Target, a gamma-glutamylcyclotransferase-like protein from Ptychodera flava: MSSTLFFGYSTTLLDERVFEIVPTAKFRTIAKLQNHKLVFNDAANYESPWHGATANIVPCDGEEVWGVVYETEQPNIGVLEKHLVGERGIYVAHGVMVTTPKGKMLTCTCLKLRDPLPLEGVPSPQYLSVLIAGAVQKNLPKDYIAKLKSSKHNSYDGKIGISEKILLASI

Starting minibinder, 68 residues long: MSDEEEAQLNLIRLLAKMWGVPLSEKTIEELKEIVRKKVASEDEEEKKKYSQEIIKIFYELREVAKKQ

Computed backbone of the complex, before any changes:
């Protein structure tokens, strides 16, 4: 089994989320994916346990998506795919090249939505809270954190279908 | 309020929602003070103790909620 680099830009910004799913993952660095923007999409024929749209990336010249690079074993990408949204096949592996703050380029695997609906959706406040917590934990650029905090969201205020272990570990 | 304090409070509110325990204004102010101390600390063991204080409050709140 070979080691690989995973680029996380969703709930995988938060260490506790990644380690819940892949306990052996190792943080490497923060990095940015150039000429892409972060969007939130719903997926066809799928009900998210986050009760809202989830993070996705799309090409967009001049924009960037900040995230975290983890070192993990290649089979663990499949484990992440399954557990991020509780269902296989919603997110799929995608190769990207990311740039560290010092300018080093790294070839990584990330996850993107296989079949996003054409209109952008809005995430739940709970989903955004996890992304923002990860961004803060990793000390991502302040303007990127502000952009996440300014994201439109729905008004869902009920329970979400994820483990409380993440919250307990993050507090 | 710093971004770090705000992010912590957001996670705290999410846990409260997940457990179905309401947070009174008094409890929120108590939690805010503990979060401020946790974030300001430079000692990892001290940070862990503040986290344990927060979690203890949640277990106590959940026990009260179960009686209702």
């Amino acid at each position: 089994m070979s080691s690989t680099l995973f680029f996380g830009y969703s709930t995988t910004l938060l260490d506790e989320r990644v380690f819940e799913i892949v306990p052996t993952a190792k943080f490497r660095t923060i990095a940015k994916l150039q000429n892409h923007k972060l969007v939130f999409n719903d997926a066809a024929n799928y009900e998210s346990p986050w009760h809202g749209a989830t993070a996705n990336i799309v090409p967009c010249d001049g924009e960037e998506v900040w995230g975290v690079v983890y070192e993990t074993e290649q089979p663990n990408i499949g484990v992440l795919e399954k557990h991020l949204v509780g269902e296989r096949g919603i997110y799929v592996a995608h190769g990207v090249m990311v740039t560290t703050p010092k300018g080093k380029m790294l070839t990584c695997t990330c996850l993107k939505l296989r079949d996003p609906l054409p209109l952008e959706g809005v995430p739940s406040p709970q989903y955004l809270s996890v992304l923002i917590a990860g961004a803060v934990q990793k000390n991502l650029p302040k303007d990127y954190i502000a952009k996440l905090k300014s994201s439109k969201h729905n008004s869902y205020d009920g329970k979400i279908g994820i483990s409380e272990k993440i919250l307990l570990a993050s507090i | 309020m710093s971004d770090e304090e705000e992010a912590q409070l957001n996670l705290i509110r999410l846990l409260a929602k997940m457990w179905g325990v309401p947070l009174s204004e008094k409890t929120i102010e108590e939690l805010k003070e503990i979060v401020r101390k946790k974030v300001a600390s430079e000692d990892e063991e001290e940070k862990k103790k503040y986290s344990q204080e927060i979690i203890k409050i949640f277990y106590e709140l959940r026990e009260v909620a179960k009686k209702q």

The binder's first helix lies across target helices and a loop, meeting hydrophobic side chains such as L167, L168 and I171 and charged ones such as K149, D157 and E164. Its second and third helices also reach target I171. Throughout, residues numbered above 100 belong to the target and the rest to the binder.

Every structure and effect here is computed rather than measured, with outcomes resting on how a structure prediction model rates the interface. Each mutant is built on and compared with the current lead, the best design so far.

## Mutant 1: W19F

Binder W19, in helix 1, hydrogen-bonds to target E164 and rests against E164 and L168. Can phenylalanine stand in?

Prediction: The mutant is predicted to bind far worse. F19 still touches E164 but loses L168 and the hydrogen bond. Its smaller ring lacks tryptophan's NH donor, so both size and hydrogen bonding may matter.

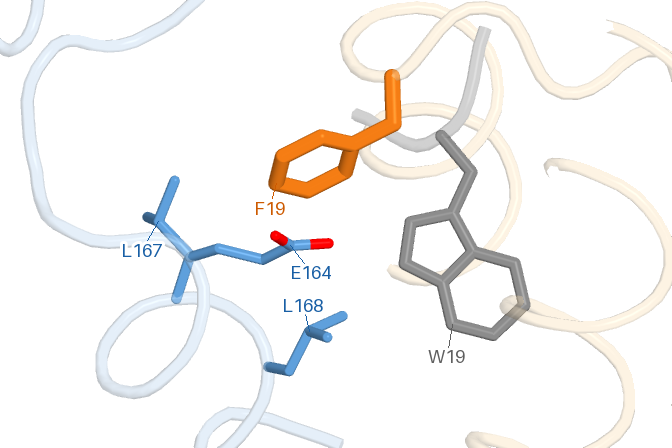
W19F, with the old side chain in gray, the new one in orange, and target E164, L167 and L168 in blue. These views use one predicted model apiece and draw its polar contacts as dashes; the description keeps to bonds found in a majority of the models.

## Mutant 2: L15N and I54G

Binder L15 in helix 1 lies against target L167 and I171, and I54 in helix 3 also meets I171. What happens with asparagine and glycine in their places?

Prediction: The pair is predicted to be very damaging, and the binder can no longer be placed reliably. Stripping hydrophobic cover from I171 is a plausible cause, though neither mutation is tested alone.

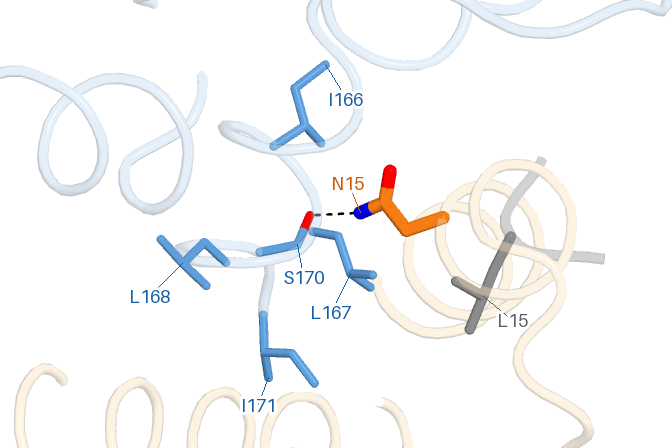
L15N beside target L167, L168 and I171.

## Mutant 3: K38N

From helix 2, binder K38 hydrogen-bonds to the backbone of target I171. Will asparagine serve?

Prediction: Much worse binding is predicted, with no dependable model of the complex. Asparagine can donate a hydrogen bond, but it is probably too short to span this gap.

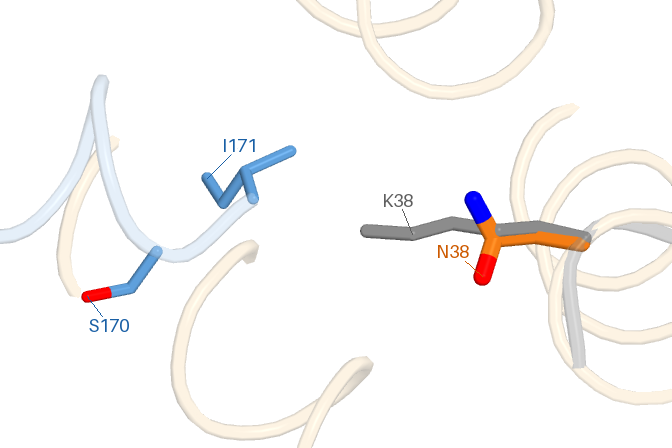
K38N laid onto the earlier design's pose, near target S170 and I171.

## Mutant 4: M18I and K38Y

Binder M18 in helix 1 nestles against target I162, E164 and L167, while K38 bonds to the I171 backbone. How do isoleucine and tyrosine fare?

Prediction: This mutant is predicted to bind far worse, and its position on the target is uncertain. Two flexible side chains become more constrained shapes, and either could be responsible.

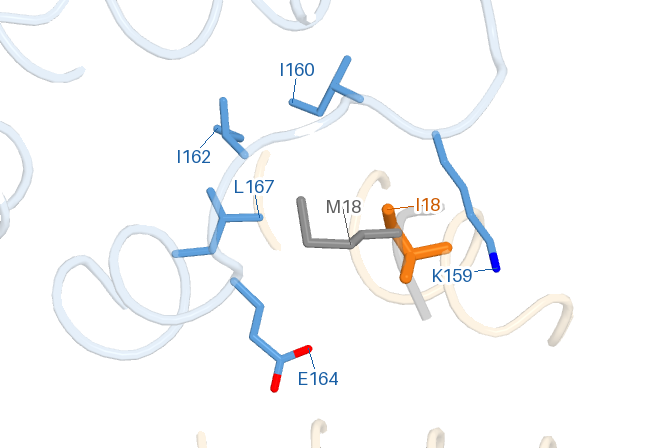
M18I laid onto the earlier design's pose, among target I162, E164 and L167.

## Mutant 5: K17R

Binder K17 in helix 1 runs along target loop residues D157 and G158, hydrogen-bonding to the D157 backbone. What does arginine do?

Prediction: The mutation is predicted to be tolerated, with little change, so the starting design remains the current lead. R17 keeps only the contact with D157, which suggests that lysine's hydrogen bond is dispensable.

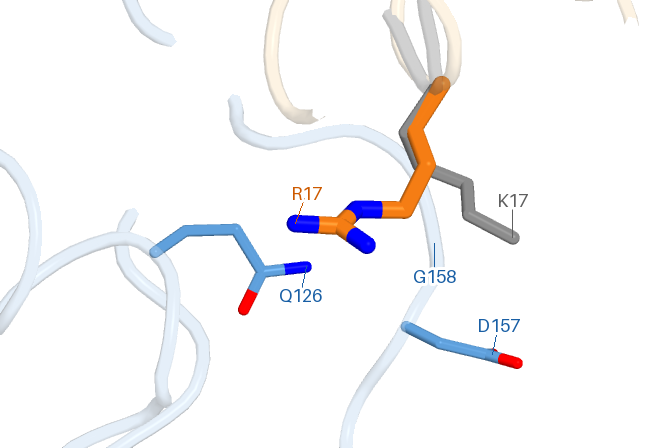
K17R with target Q126, D157 and G158.

## Mutant 6: M18V

Binder M18 reaches target I162, E164 and L167. What if it alone changes, to valine?

Prediction: Valine is predicted to be severely damaging. It only grazes L167, and the binder shifts, rearranging its salt bridges to target K149. A short side chain that branches near the backbone probably cannot match methionine's reach.

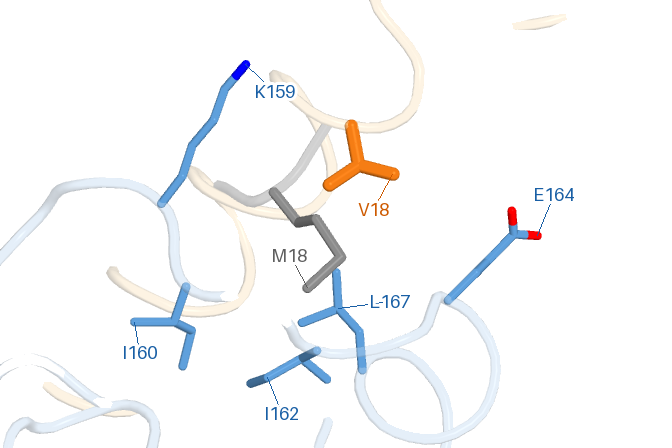
M18V facing target I162, E164 and L167.

## Mutant 7: L14A

Binder L14, in helix 1, sits against target Q126, I160 and L167. What comes of trimming it to alanine?

Prediction: The mutant is predicted to bind better and becomes the current lead. A14 only brushes those neighbors, but contacts change at the start of the helix. Binder D3 gains a backbone hydrogen bond to target H153, and E4 replaces D3 and E6 as the salt-bridge partner of target K149. Removing bulk may let the whole helix settle more favorably.

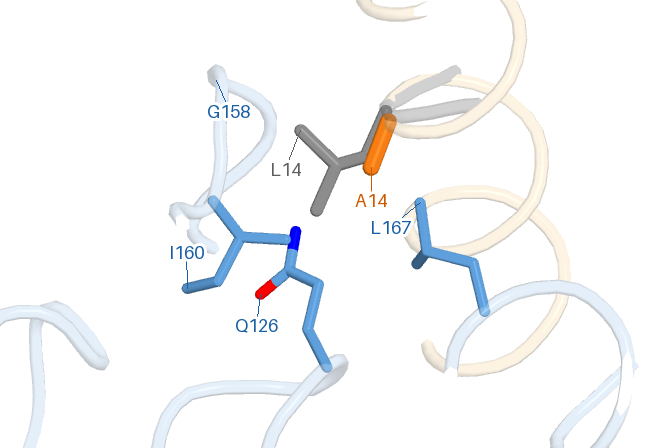
L14A, with the old binder laid onto the new pose, near target Q126, I160 and L167.

## Mutant 8: E4D and L11F

In helix 1, binder E4 now pairs with target K149, and L11 touches Q126, L167, S170 and I171. How do a shorter acid and an aromatic ring compare?

Prediction: Together they are predicted to bind far worse, with no trustworthy placement. Phenylalanine may crowd an enclosed spot, or aspartate may fall short of K149.

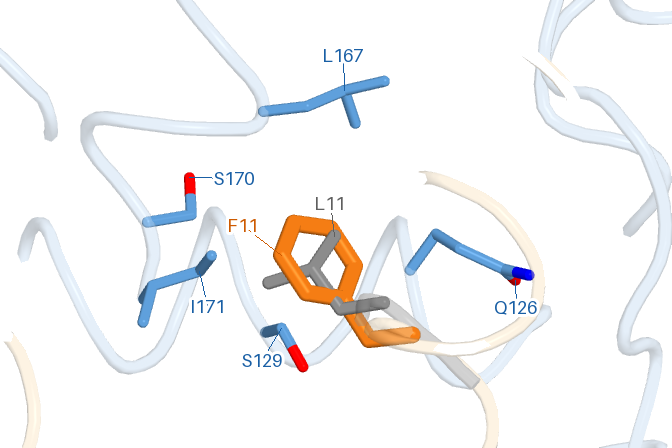
L11F surrounded by target Q126, S129, L167, S170 and I171.

## Mutant 9: E6R and N10F

Binder E6 touches target H153 and hydrogen-bonds to S155. A turn along helix 1, N10 contacts P125 and D157, and hydrogen-bonds to Q126 and the backbones of S155 and Y156. What do arginine and phenylalanine bring?

Prediction: The combination is predicted to be damaging. R6 hardly reaches H153, while F10 spreads over P125 and the loop without N10's hydrogen bonds. The added nonpolar contact apparently fails to repay the polar bonds lost at both positions.

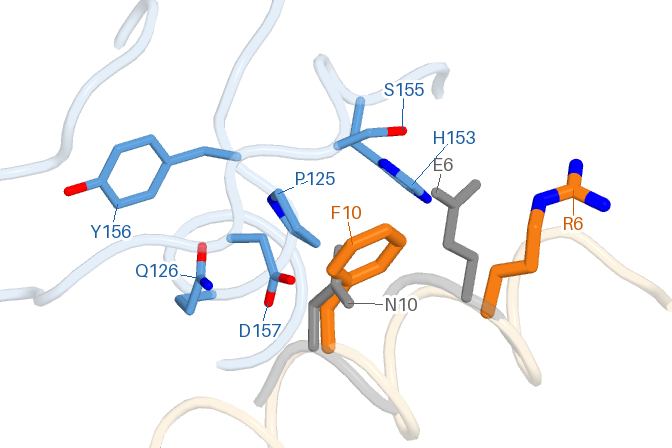
N10F and E6R with target P125, H153, S155, Y156 and D157.

## Mutant 10: E44L

Binder E44, in helix 3, makes only glancing contact with target V136. Does leucine suit this hydrophobic neighbor?

Prediction: Worse binding is predicted. L44 engages V136 no more closely. Elsewhere some contacts form and binder I55 loses target L168, but these changes offer no clear explanation.

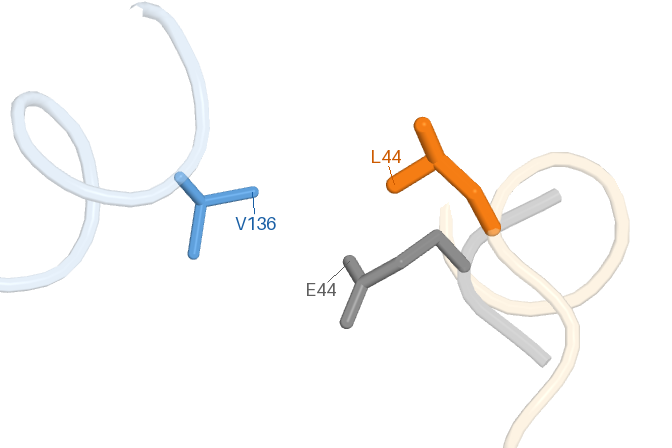
E44L next to target V136.

## Mutant 11: Q8S and A14F

In helix 1, binder Q8 hydrogen-bonds to the backbone of target S170, and A14 skims Q126, G158, I160 and L167. What follows from serine at 8 and phenylalanine at 14?

Prediction: These mutations are predicted to be highly damaging, leaving the binding arrangement unresolved. Since alanine outperforms leucine at 14, the ring is a reasonable suspect, although Q8S may contribute.

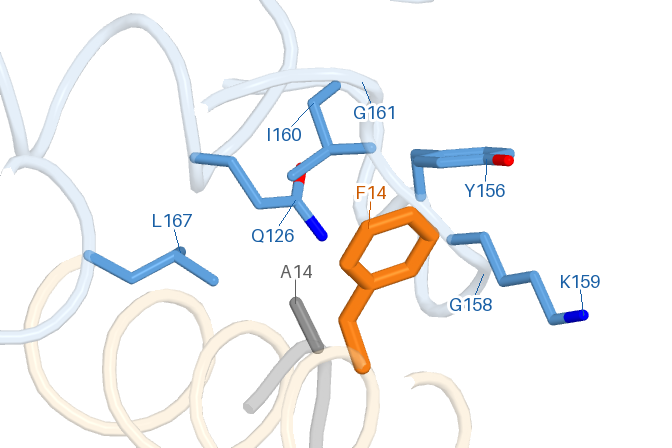
A14F laid onto the earlier design's pose, near target Q126, G158, I160 and L167.

## Mutant 12: I12P

Binder I12 has only a faint contact with target I171 in the current lead. Can proline take its place?

Prediction: The mutant is predicted to bind worse. P12 makes no lasting target contact, binder Q8 loses its bond to S170, and L11 loses L167 and S170. Proline lacks the backbone NH that a helix relies on, so it probably distorts helix 1.

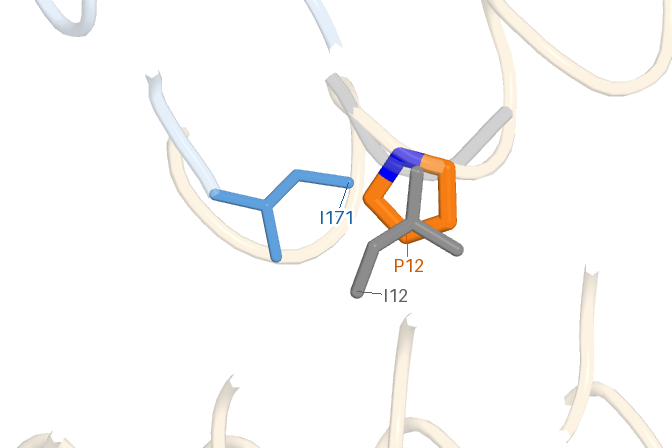
I12P near target I171.

## Mutant 13: S51E and I55L

In helix 3, binder S51 hydrogen-bonds to the backbone of target I171, and I55 leans on L168. How do glutamate and leucine perform?

Prediction: The double change is predicted to be damaging. Both new residues touch I171, but the hydrogen bond and the L168 contact disappear. Glutamate cannot normally donate a hydrogen bond as serine does, though either loss could explain the result.

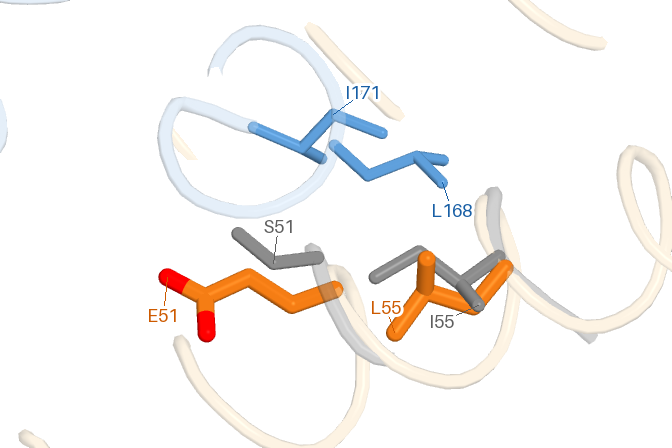
I55L and S51E beside target L168 and I171.

## Mutant 14: A14Y

Binder A14 lies at the edge of contact with target Q126, G158, I160 and L167. What does tyrosine do as a single mutation?

Prediction: It is predicted to bind far worse. Y14 meets K159, I160 and L167 and hydrogen-bonds to the I160 backbone, but binder N10 and K17 lose their bonds to the backbones of S155 and D157. Bulk at 14 seems to gain local contacts at its neighbors' expense.

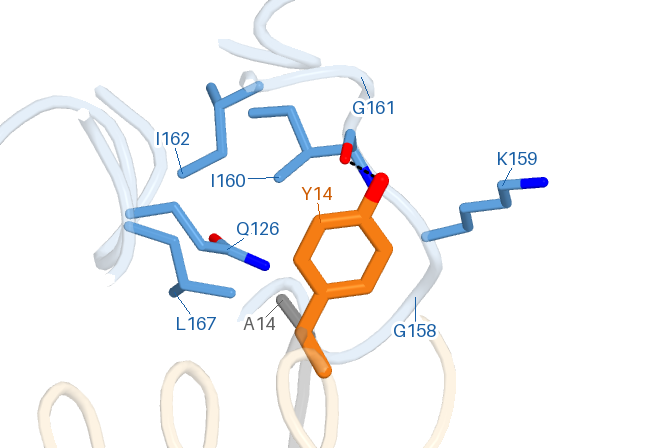
A14Y against target K159, I160 and L167.

## Mutant 15: R13P

Binder R13, in helix 1, just reaches target D157. How does proline behave here?

Prediction: Proline is predicted to be very damaging. P13 rests against D157 and its neighbors gain bonds to that residue, but binder D3 and N10 lose hydrogen bonds to target H153 and Y156, and L11 loses L167. As at position 12, a disturbed helix is the likely cause.

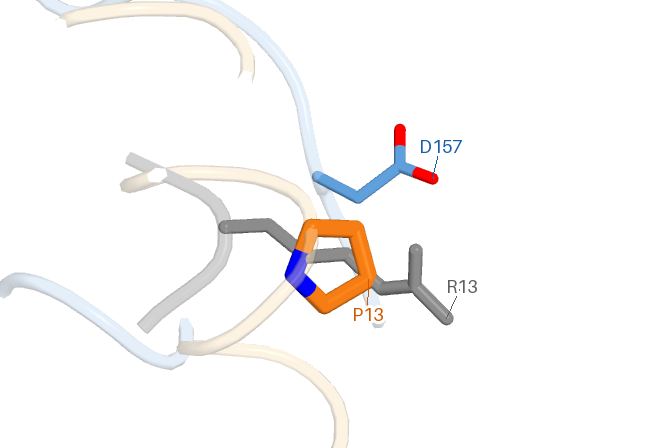
R13P next to target D157.

## Mutant 16: K17Y and D43S

Binder K17 bonds to the backbone of target D157 and touches G158 and K159. D43, in a binder loop, has no consistent target contact. What happens with tyrosine and serine, respectively?

Prediction: The pair is predicted to be advantageous, and both mutations join L14A in the current lead. Y17 lies along G158 and K159 without the hydrogen bond. S43 still has no regular partner, but neighboring E44 now presses against target V136. The ring may suit the exposed backbone at glycine, or serine may adjust the start of helix 3; their effects cannot be separated.

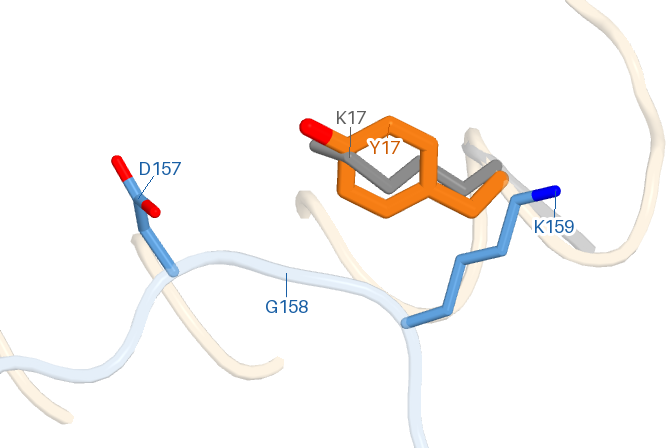
K17Y along target D157, G158 and K159.

## Mutant 17: M18Q

Binder M18 now contacts target S163, E164 and L167. Can polar glutamine fill the role?

Prediction: Glutamine is predicted to be tolerated, with about the same binding, and is not carried forward. Q18 retains only L167. Like methionine it is long and unbranched near the backbone, so shape may matter more than hydrophobicity, although valine is tested on an earlier lead.

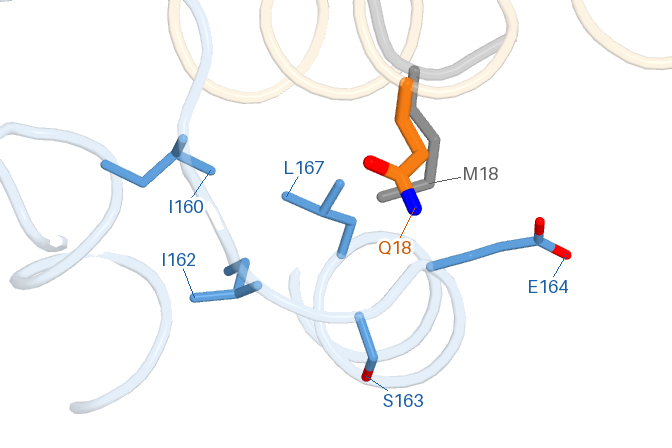
M18Q facing target S163, E164 and L167.

## What this target wants

The best design overall carries L14A, K17Y and D43S, and is predicted to bind far better than the start, with a confidently modelled interface.

Final sequence: MSDEEEAQLNLIRALAYMWGVPLSEKTIEELKEIVRKKVASESEEEKKKYSQEIIKIFYELREVAKKQ

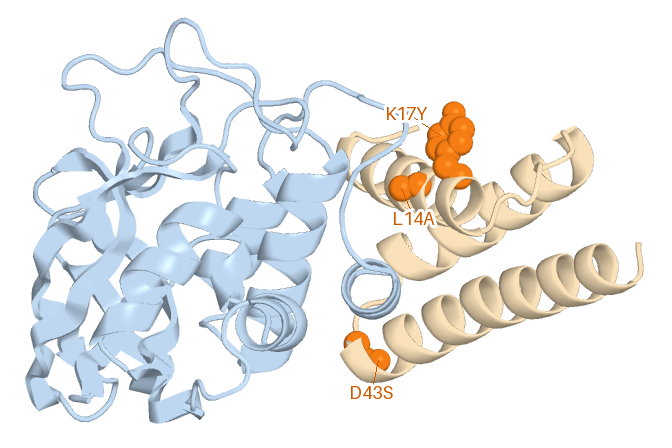
The final complex, with the target in pale blue, the binder in pale orange, and the side chains from L14A, K17Y and D43S as orange spheres.

The predictions favor hydrophobic cover for target L167, L168 and I171, supplied by binder L11, L15, I54 and I55, although these are changed only in double mutants. Around that patch they favor hydrogen-bond donors: tryptophan at 19 for target E164, and a long lysine at 38 for the I171 backbone. Paired mutations also tentatively support keeping binder S51 for that backbone, E6 and N10 for the target loop around S155, and E4 for target K149.

Binder position 14 does best when small. Position 18 appears to need reach, with methionine or glutamine preferred to valine. Position 17 is more permissive, accepting lysine, arginine or, in the best design, tyrosine alongside S43.

The predictions disfavor aromatic bulk at 14, proline at 12 or 13 within helix 1, and leucine in place of E44. Extra contact at one position is a poor guide here: the favored designs appear to be those that let the whole first helix sit well against the target.